The surface in question belongs to a MADF domain-containing protein from Acanthoscelides obtectus. It is formed by helices and a neighbouring loop, and mixes aliphatic and aromatic side chains with charged ones. A 65-residue minibinder covers it with two helices, the first making most of the contacts.

The target sequence, possibly one domain of the protein: MSASIEWTHGAIEKLIDLYRQKPELWDPKDKTYHIKTKKHDAWTNISLDMGIDVDAVKSKITSLLSSYRREKGKMKKSTGTGKGRSK

The starting binder: EEEEDDDDDDESDREELRQAIHLFKILIQALQERIKQAKDPEERKALESTLKKAQETLASLLKQQ

Co-folded model of the target and the binder:
């Protein structure tokens, strides 16, 4: 593992896929979603699997979400043909 | 430029879902690019398997909205 974190395409993909496998982090319907210790364990598991410090993995998720907020502003909240906005 | 106090409620849960949807779209787009460039059949197969799982997860989340 290098001393600096290299967020290659593969590393980002692995991070998000591991996050996806931890519904306690993002699924309000998950039975453990409101349990802070379960969320902490999930982040720790992602950190261990990637070999990257837990603070760094959390920071990267936050960075990706910051990109989403800018993108959302450009796209407007249109959801396409499946959900018309006029009713 | 006032900071909004974001409380823990149904709005917060919906925002968490929107954030997850965004992350999974990033993953799907990246996997599709990797699949286009993959030369190794084993690598391509693994990427396609991951892509399918991510698409299923995203579809499930979109039903929750």
């Amino acid at each position: 593992m290098s001393a600096s974190i290299e967020w290659t395409h593969g590393a980002i993909e692995k991070l998000i896929d591991l996050y996806r496998q931890k519904p306690e982090l993002w699924d309000p319907k998950d039975k453990t979603y409101h349990i802070k210790t379960k969320k902490h364990d999930a982040w720790t598991n992602i950190s261990l699997d990637m070999g990257i410090d837990v603070d760094a993995v959390k920071s990267k998720i936050t960075s990706l979400l910051s990109s989403y907020r800018r993108e959302k502003g450009k796209m407007k909240k249109s959801t396409g043909t499946g959900k018309g906005r006029s009713k | 430029e006032e900071e909004e106090d974001d409380d823990d409620d149904d709005e917060s849960d919906r925002e968490e879902l929107r954030q997850a949807i965004h992350l999974f779209k990033i993953l799907i787009q990246a996997l599709q690019e990797r699949i286009k460039q993959a030369k190794d059949p084993e690598e391509r197969k693994a990427l396609e398997s991951t892509l399918k799982k991510a698409q299923e997860t995203l579809a499930s989340l979109l039903k929750q909205q």

All structures and outcomes here come from computation, with nothing measured in an assay. Each mutant is compared with the reference, meaning the best design so far, and every substitution is in the binder.

We begin on the first helix, with serine in place of Glu16 and leucine in place of Ala30. Swapped into the starting design, the pair is predicted to boost binding. Glu16 only rests against the target's Tyr33, whereas serine hydrogen-bonds to that tyrosine and to the backbone of target Trp26. Leucine extends alanine's contact with target Glu13 to His9 and Ile12, plausibly burying more nonpolar surface. Either could account for the gain, and this mutant becomes the reference.

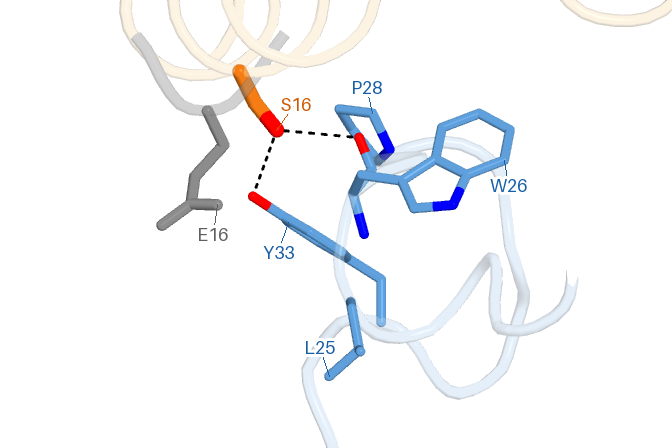
Serine (orange) in place of Glu16 (gray), with the target's Trp26, Pro28 and Tyr33 in blue. Each close-up shows one of several predicted models, with close polar atoms joined by dashes; the discussion ignores those that don't recur across predictions.

Introducing glutamate in place of Asp13, alanine in place of Leu17, phenylalanine in place of Leu23 and lysine in place of Leu30 sharply lowers predicted affinity. The model cannot place this binder reliably. In the reference, positions 13 and 17 touch the target's Pro28, and Leu23 lies against its Tyr19, Ile61, Leu64 and Leu65. Altering three interface leucines at once may disrupt too much hydrophobic packing.

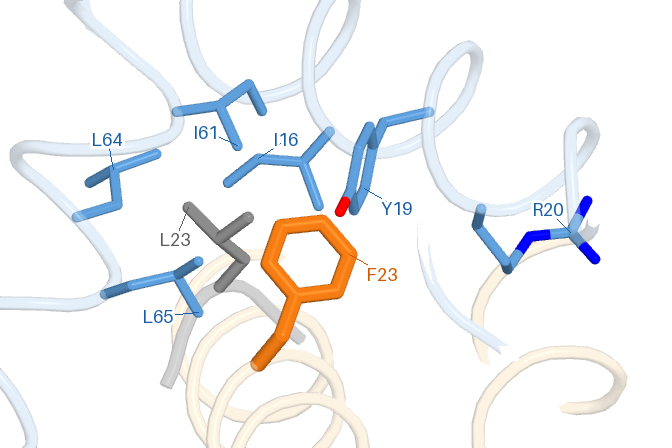
Phenylalanine in place of Leu23, with target Tyr19, Ile61, Leu64 and Leu65.

The next mutant has serine in place of His22, methionine in place of Leu27, phenylalanine in place of Leu30 and proline in place of Leu31. It is predicted to be a much weaker binder. The first three keep their partners, but proline all but loses the target's Glu13, and the binder's Thr57 no longer hydrogen-bonds to target Arg20. Proline lacks the backbone NH that a helix relies on, making it a reasonable suspect.

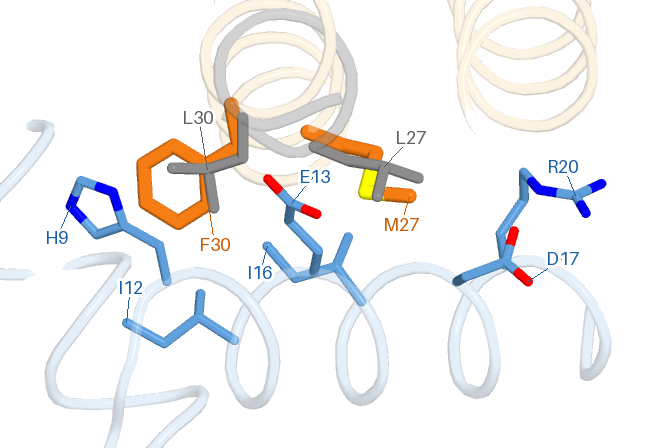
Methionine in place of Leu27 and phenylalanine in place of Leu30, with target His9, Ile12, Glu13, Ile16 and Asp17.

Swapped into the reference, glutamine in place of Glu15, threonine in place of Ser16, glutamine in place of Arg18 and isoleucine in place of Leu27 severely impair modelled binding. The glutamines remove both a salt bridge and a repulsion with the target's Lys72. Threonine keeps the bond to target Tyr33 but not to Trp26, and isoleucine retains only Ile16 of leucine's three target partners. Both branch close to the backbone, which may suit these sites poorly.

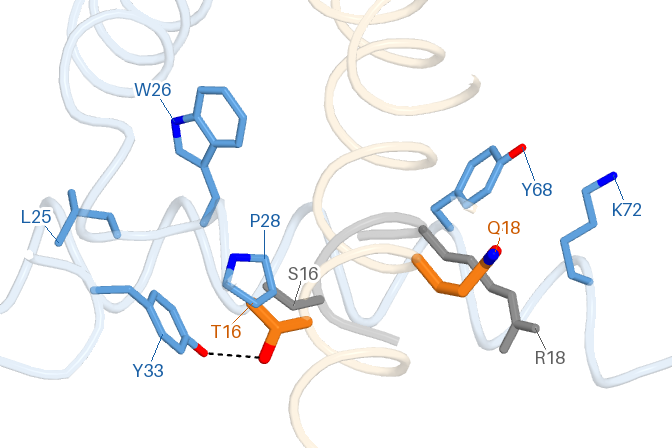
Threonine in place of Ser16 and glutamine in place of Arg18, with target Trp26, Tyr33, Tyr68 and Lys72.

Introducing valine in place of Leu17 and tyrosine in place of Arg34 leaves predicted affinity about where it was. Valine still covers the target's Pro28. Tyrosine gives up a salt bridge to target Glu13 but packs against His9 and Gly10 and hydrogen-bonds to the glycine backbone, apparently an even exchange. The reference stays.

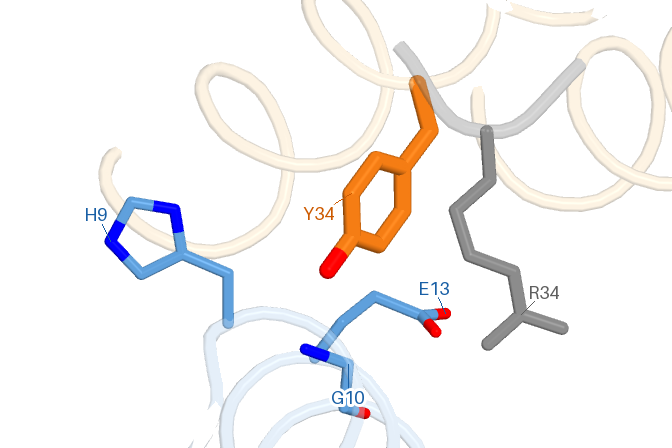
Tyrosine in place of Arg34, with target His9, Gly10 and Glu13.

Now take alanine in place of Asp13, glutamate in place of His22 and, on the second helix, arginine in place of Lys53 and serine in place of Thr57. This mutant is predicted to be the stronger binder. Histidine touches the target's Tyr68, while glutamate also reaches Leu65 and forms a salt bridge with Arg69. Alanine keeps the contact with target Pro28, arginine only grazes target Arg20, and serine preserves the hydrogen bond to it. The new charge pair is a plausible contributor, though it is not tested alone. All four are carried forward.

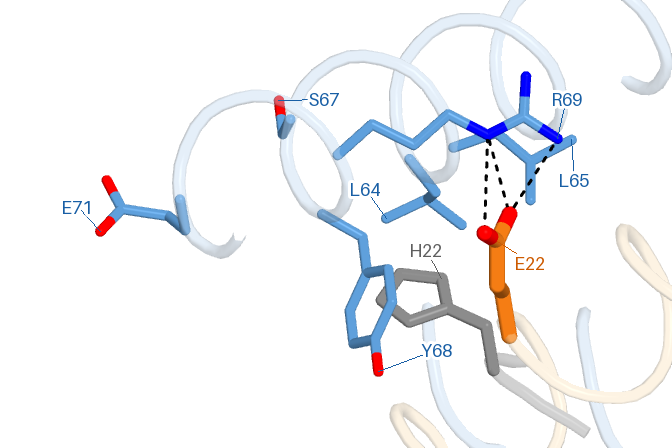
Glutamate in place of His22, with target Leu65, Tyr68 and Arg69.

Swapped into this reference, threonine in place of Gln19 and histidine in place of Arg34 boost predicted binding. Threonine sits against the target's Leu65, as glutamine does, and histidine replaces the salt bridge to target Glu13 with a hydrogen bond. Shorter side chains may lose less freedom on binding, but the contacts offer no clear explanation. Both join the reference.

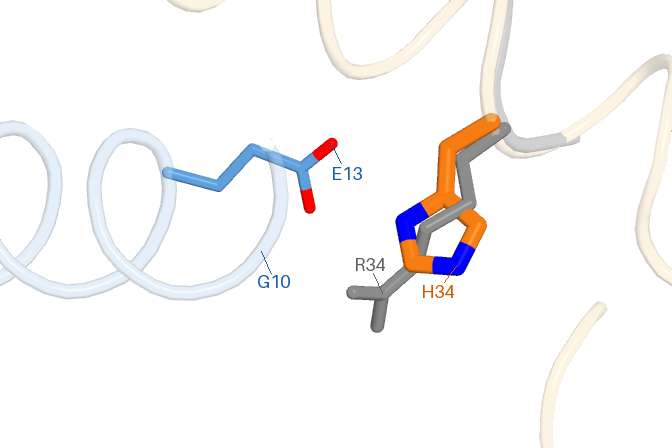
Histidine in place of Arg34, with target Gly10 and Glu13.

Introducing glutamate in place of Thr19 and methionine in place of Glu22 roughly maintains predicted affinity. The salt bridge to the target's Arg69 moves from position 22 to 19, about a helical turn away, while methionine packs against target Leu65, Tyr68 and Arg69. Either position seems able to supply the acid. Neither substitution is kept.

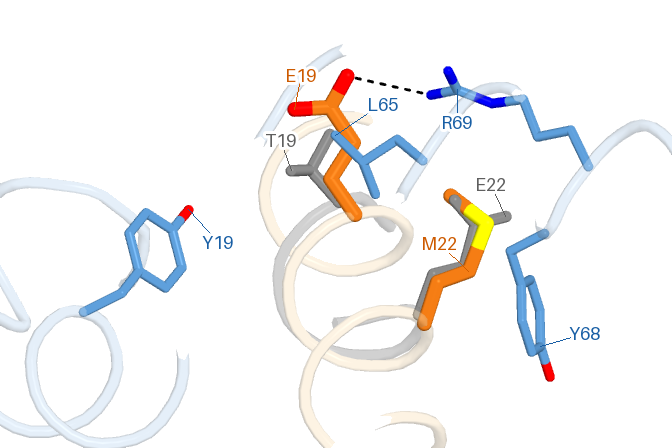
Glutamate in place of Thr19 and methionine in place of Glu22, with target Leu65, Tyr68 and Arg69.

Another mutant carries isoleucine in place of both Leu17 and Leu23, methionine in place of Lys25 and glutamine in place of Leu27. It is predicted to bind about as well as the reference, which is retained. Positions 17 and 25 keep the target's Pro28 and Tyr68, respectively, while position 23 loses target Ile61. Glutamine still packs on target Ile16 and hydrogen-bonds to Asp17, perhaps offsetting its lost contact with Glu13.

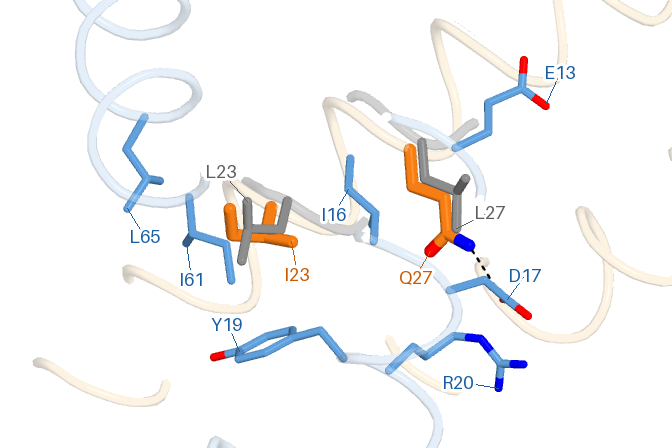
Isoleucine in place of Leu23 and glutamine in place of Leu27, with target Ile16, Asp17, Tyr19, Ile61 and Leu65.

Swapped into the reference, alanine in place of Glu15, valine in place of Ser16, serine in place of Glu22 and glutamine in place of Leu61 greatly impair predicted binding. No dependable arrangement of the complex emerges. The mutant lacks both acids that pair with the target's Arg69, the hydroxyl that bonds to its Tyr33, and a leucine that covers its Trp26. Any of these losses could matter.

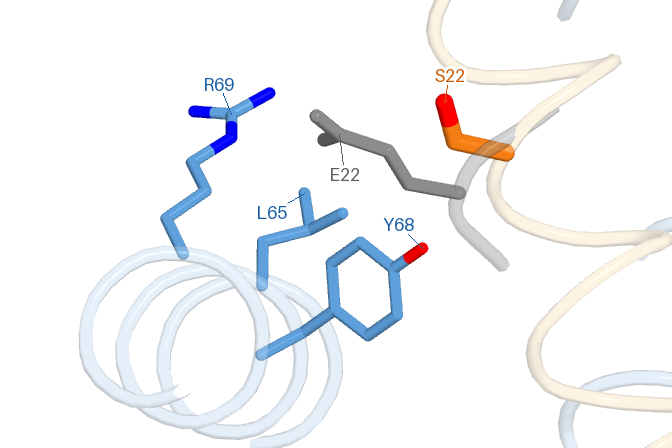
Serine in place of Glu22, laid onto the reference pose, with target Leu65, Tyr68 and Arg69.

Introducing arginine in place of both His34 and Thr50 lowers predicted affinity. Histidine hydrogen-bonds to the target's Glu13, and threonine, on the second helix, hardly reaches its Asp17. Both arginines now form salt bridges with that same Glu13. Two positive charges sharing one carboxylate may gain little, so extra salt bridges need not help.

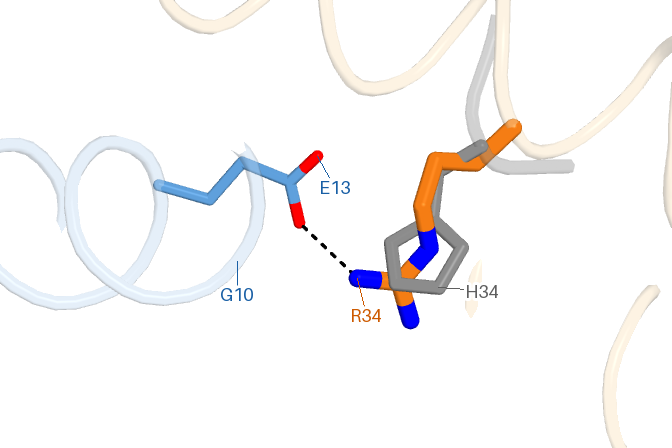
Arginine in place of His34, with target Gly10 and Glu13.

The mutant with glutamate in place of Leu17 and valine in place of Ala20 is predicted to be a far weaker binder. Glutamate fails to hold the target's Pro28. Valine adds target Tyr19 to alanine's contact with Trp26, yet the binder's Ala13 and Ser16 lose their partners in the target loop. Added bulk or misplaced charge may be pushing that loop away.

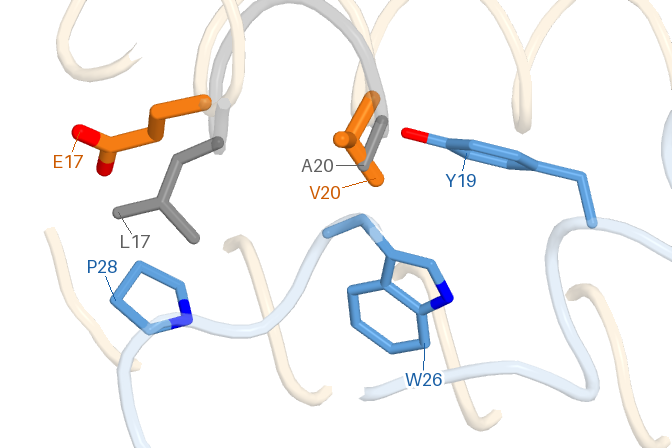
Glutamate in place of Leu17 and valine in place of Ala20, with target Tyr19, Trp26 and Pro28.

Swapped into the reference, phenylalanine in place of Ser12 and valine in place of Thr19 make little difference to predicted binding. Serine only brushes the target's Tyr33, whereas phenylalanine reaches its Trp43, Lys58 and Ile61. Valine stays on target Leu65. Losses elsewhere, including the salt bridge from the binder's Glu15, may cancel the new packing. The reference stands.

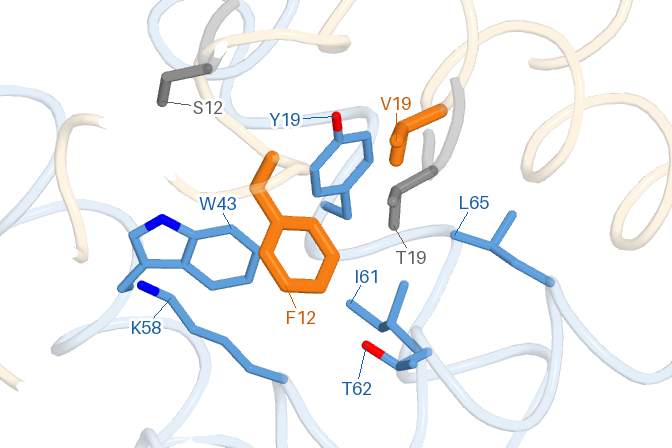
Phenylalanine in place of Ser12 and valine in place of Thr19, with the reference laid onto the new pose beside target Trp43, Lys58, Ile61 and Leu65.

Introducing proline in place of Leu17 and glutamate in place of Arg53 reduces predicted affinity. Proline still touches the target's Pro28, and glutamate gains a salt bridge to its Arg20. However, the binder's Ala13, Glu15 and Ser16 all lose interactions, which suggests that proline distorts this stretch of helix.

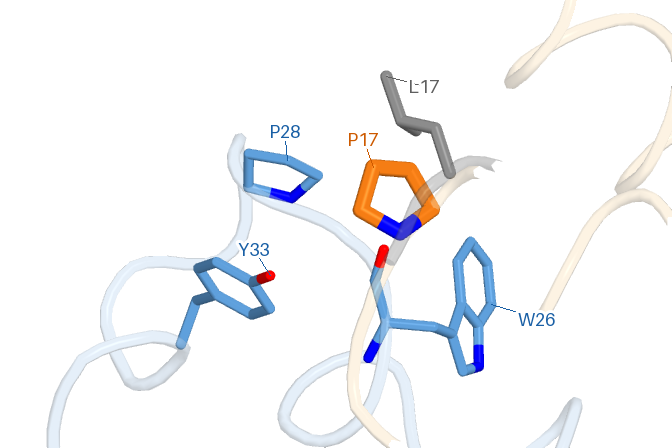
Proline in place of Leu17, with target Trp26, Pro28 and Tyr33.

Consider methionine in place of Leu30 and tryptophan in place of Leu61. This mutant is predicted to bind much more weakly. Both residues keep their partners, but the binder's Phe24 loses target Tyr19 and its Gln64 loses a hydrogen bond to target Asp27. The large indole may crowd the target's Trp26, although the contacts alone hardly explain so large a drop.

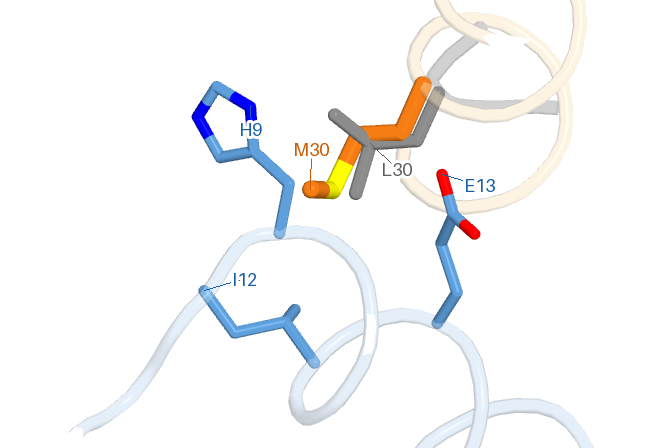
Methionine in place of Leu30, with target His9, Ile12 and Glu13.

Swapped into the reference, aspartate in place of Ala20 and methionine in place of Phe24 severely impair predicted binding. The model finds no convincing position for the binder. Both original residues lie against the target's Trp26, and phenylalanine also spans its Tyr19 and Arg20. Burying a carboxylate here while removing an aromatic ring is probably costly.

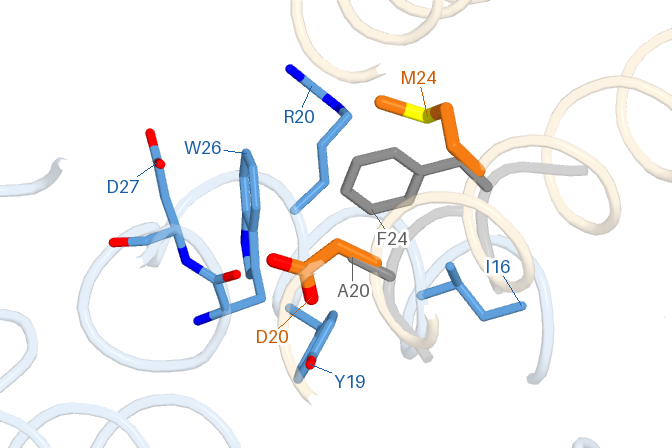
Aspartate in place of Ala20 and methionine in place of Phe24, laid onto the reference pose, with target Tyr19, Arg20 and Trp26.

Introducing lysine in place of Leu17, histidine in place of Ala20, asparagine in place of Glu22 and methionine in place of Phe24 steeply lowers predicted affinity. Lysine leaves the target's Pro28, and asparagine loses its Arg69. Methionine keeps only target Arg20, while histidine contacts all three of phenylalanine's former partners. The binder's Ser57 also lets go of that arginine. Histidine seems a poor stand-in for the missing ring.

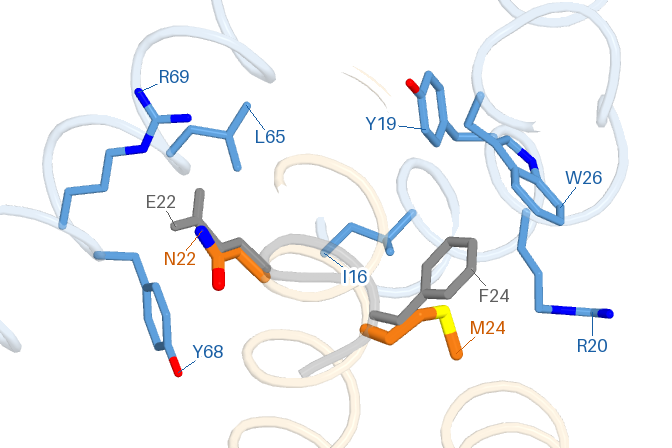
Asparagine in place of Glu22 and methionine in place of Phe24, with target Tyr19, Arg20, Trp26, Tyr68 and Arg69.

The best design overall is therefore the seventh mutant, which carries Ala13, Ser16, Thr19, Glu22, Leu30, His34, Arg53 and Ser57. Its modelled interface is confident, and it is predicted to bind far better than the starting design.

Its sequence: EEEEDDDDDDESARESLRTAIELFKILIQLLQEHIKQAKDPEERKALESTLKRAQESLASLLKQQ

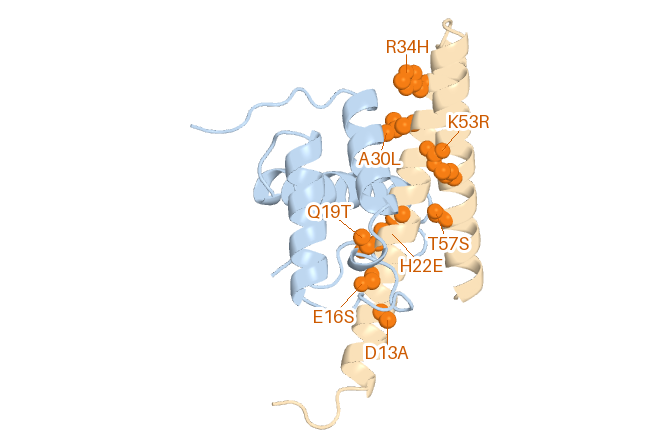
The final complex, target in pale blue and binder in pale orange, with side chains that differ from the start as orange spheres.

The predictions favor a hydrophobic face on the binder's first helix, with the caution that no substitution is tested alone. Small Ala20, aromatic Phe24 and the second helix's Leu61 surround the target's Trp26. Position 17 suits leucine, isoleucine or valine against target Pro28, position 23 suits leucine or isoleucine near target Tyr19 and Leu65, and position 30 suits leucine over target His9 and Ile12. Position 27 covers target Ile16 with leucine, or with glutamine.

Around this core, the predictions favor Ser16 bonding to target Tyr33, an acid at 22 or 19 facing target Arg69, His34 beside target Glu13, and a hydroxyl at 57 for target Arg20. They argue against proline within the first helix, charge at 17, anything larger than alanine at 20, loss of the ring at 24, and a second arginine converging on target Glu13.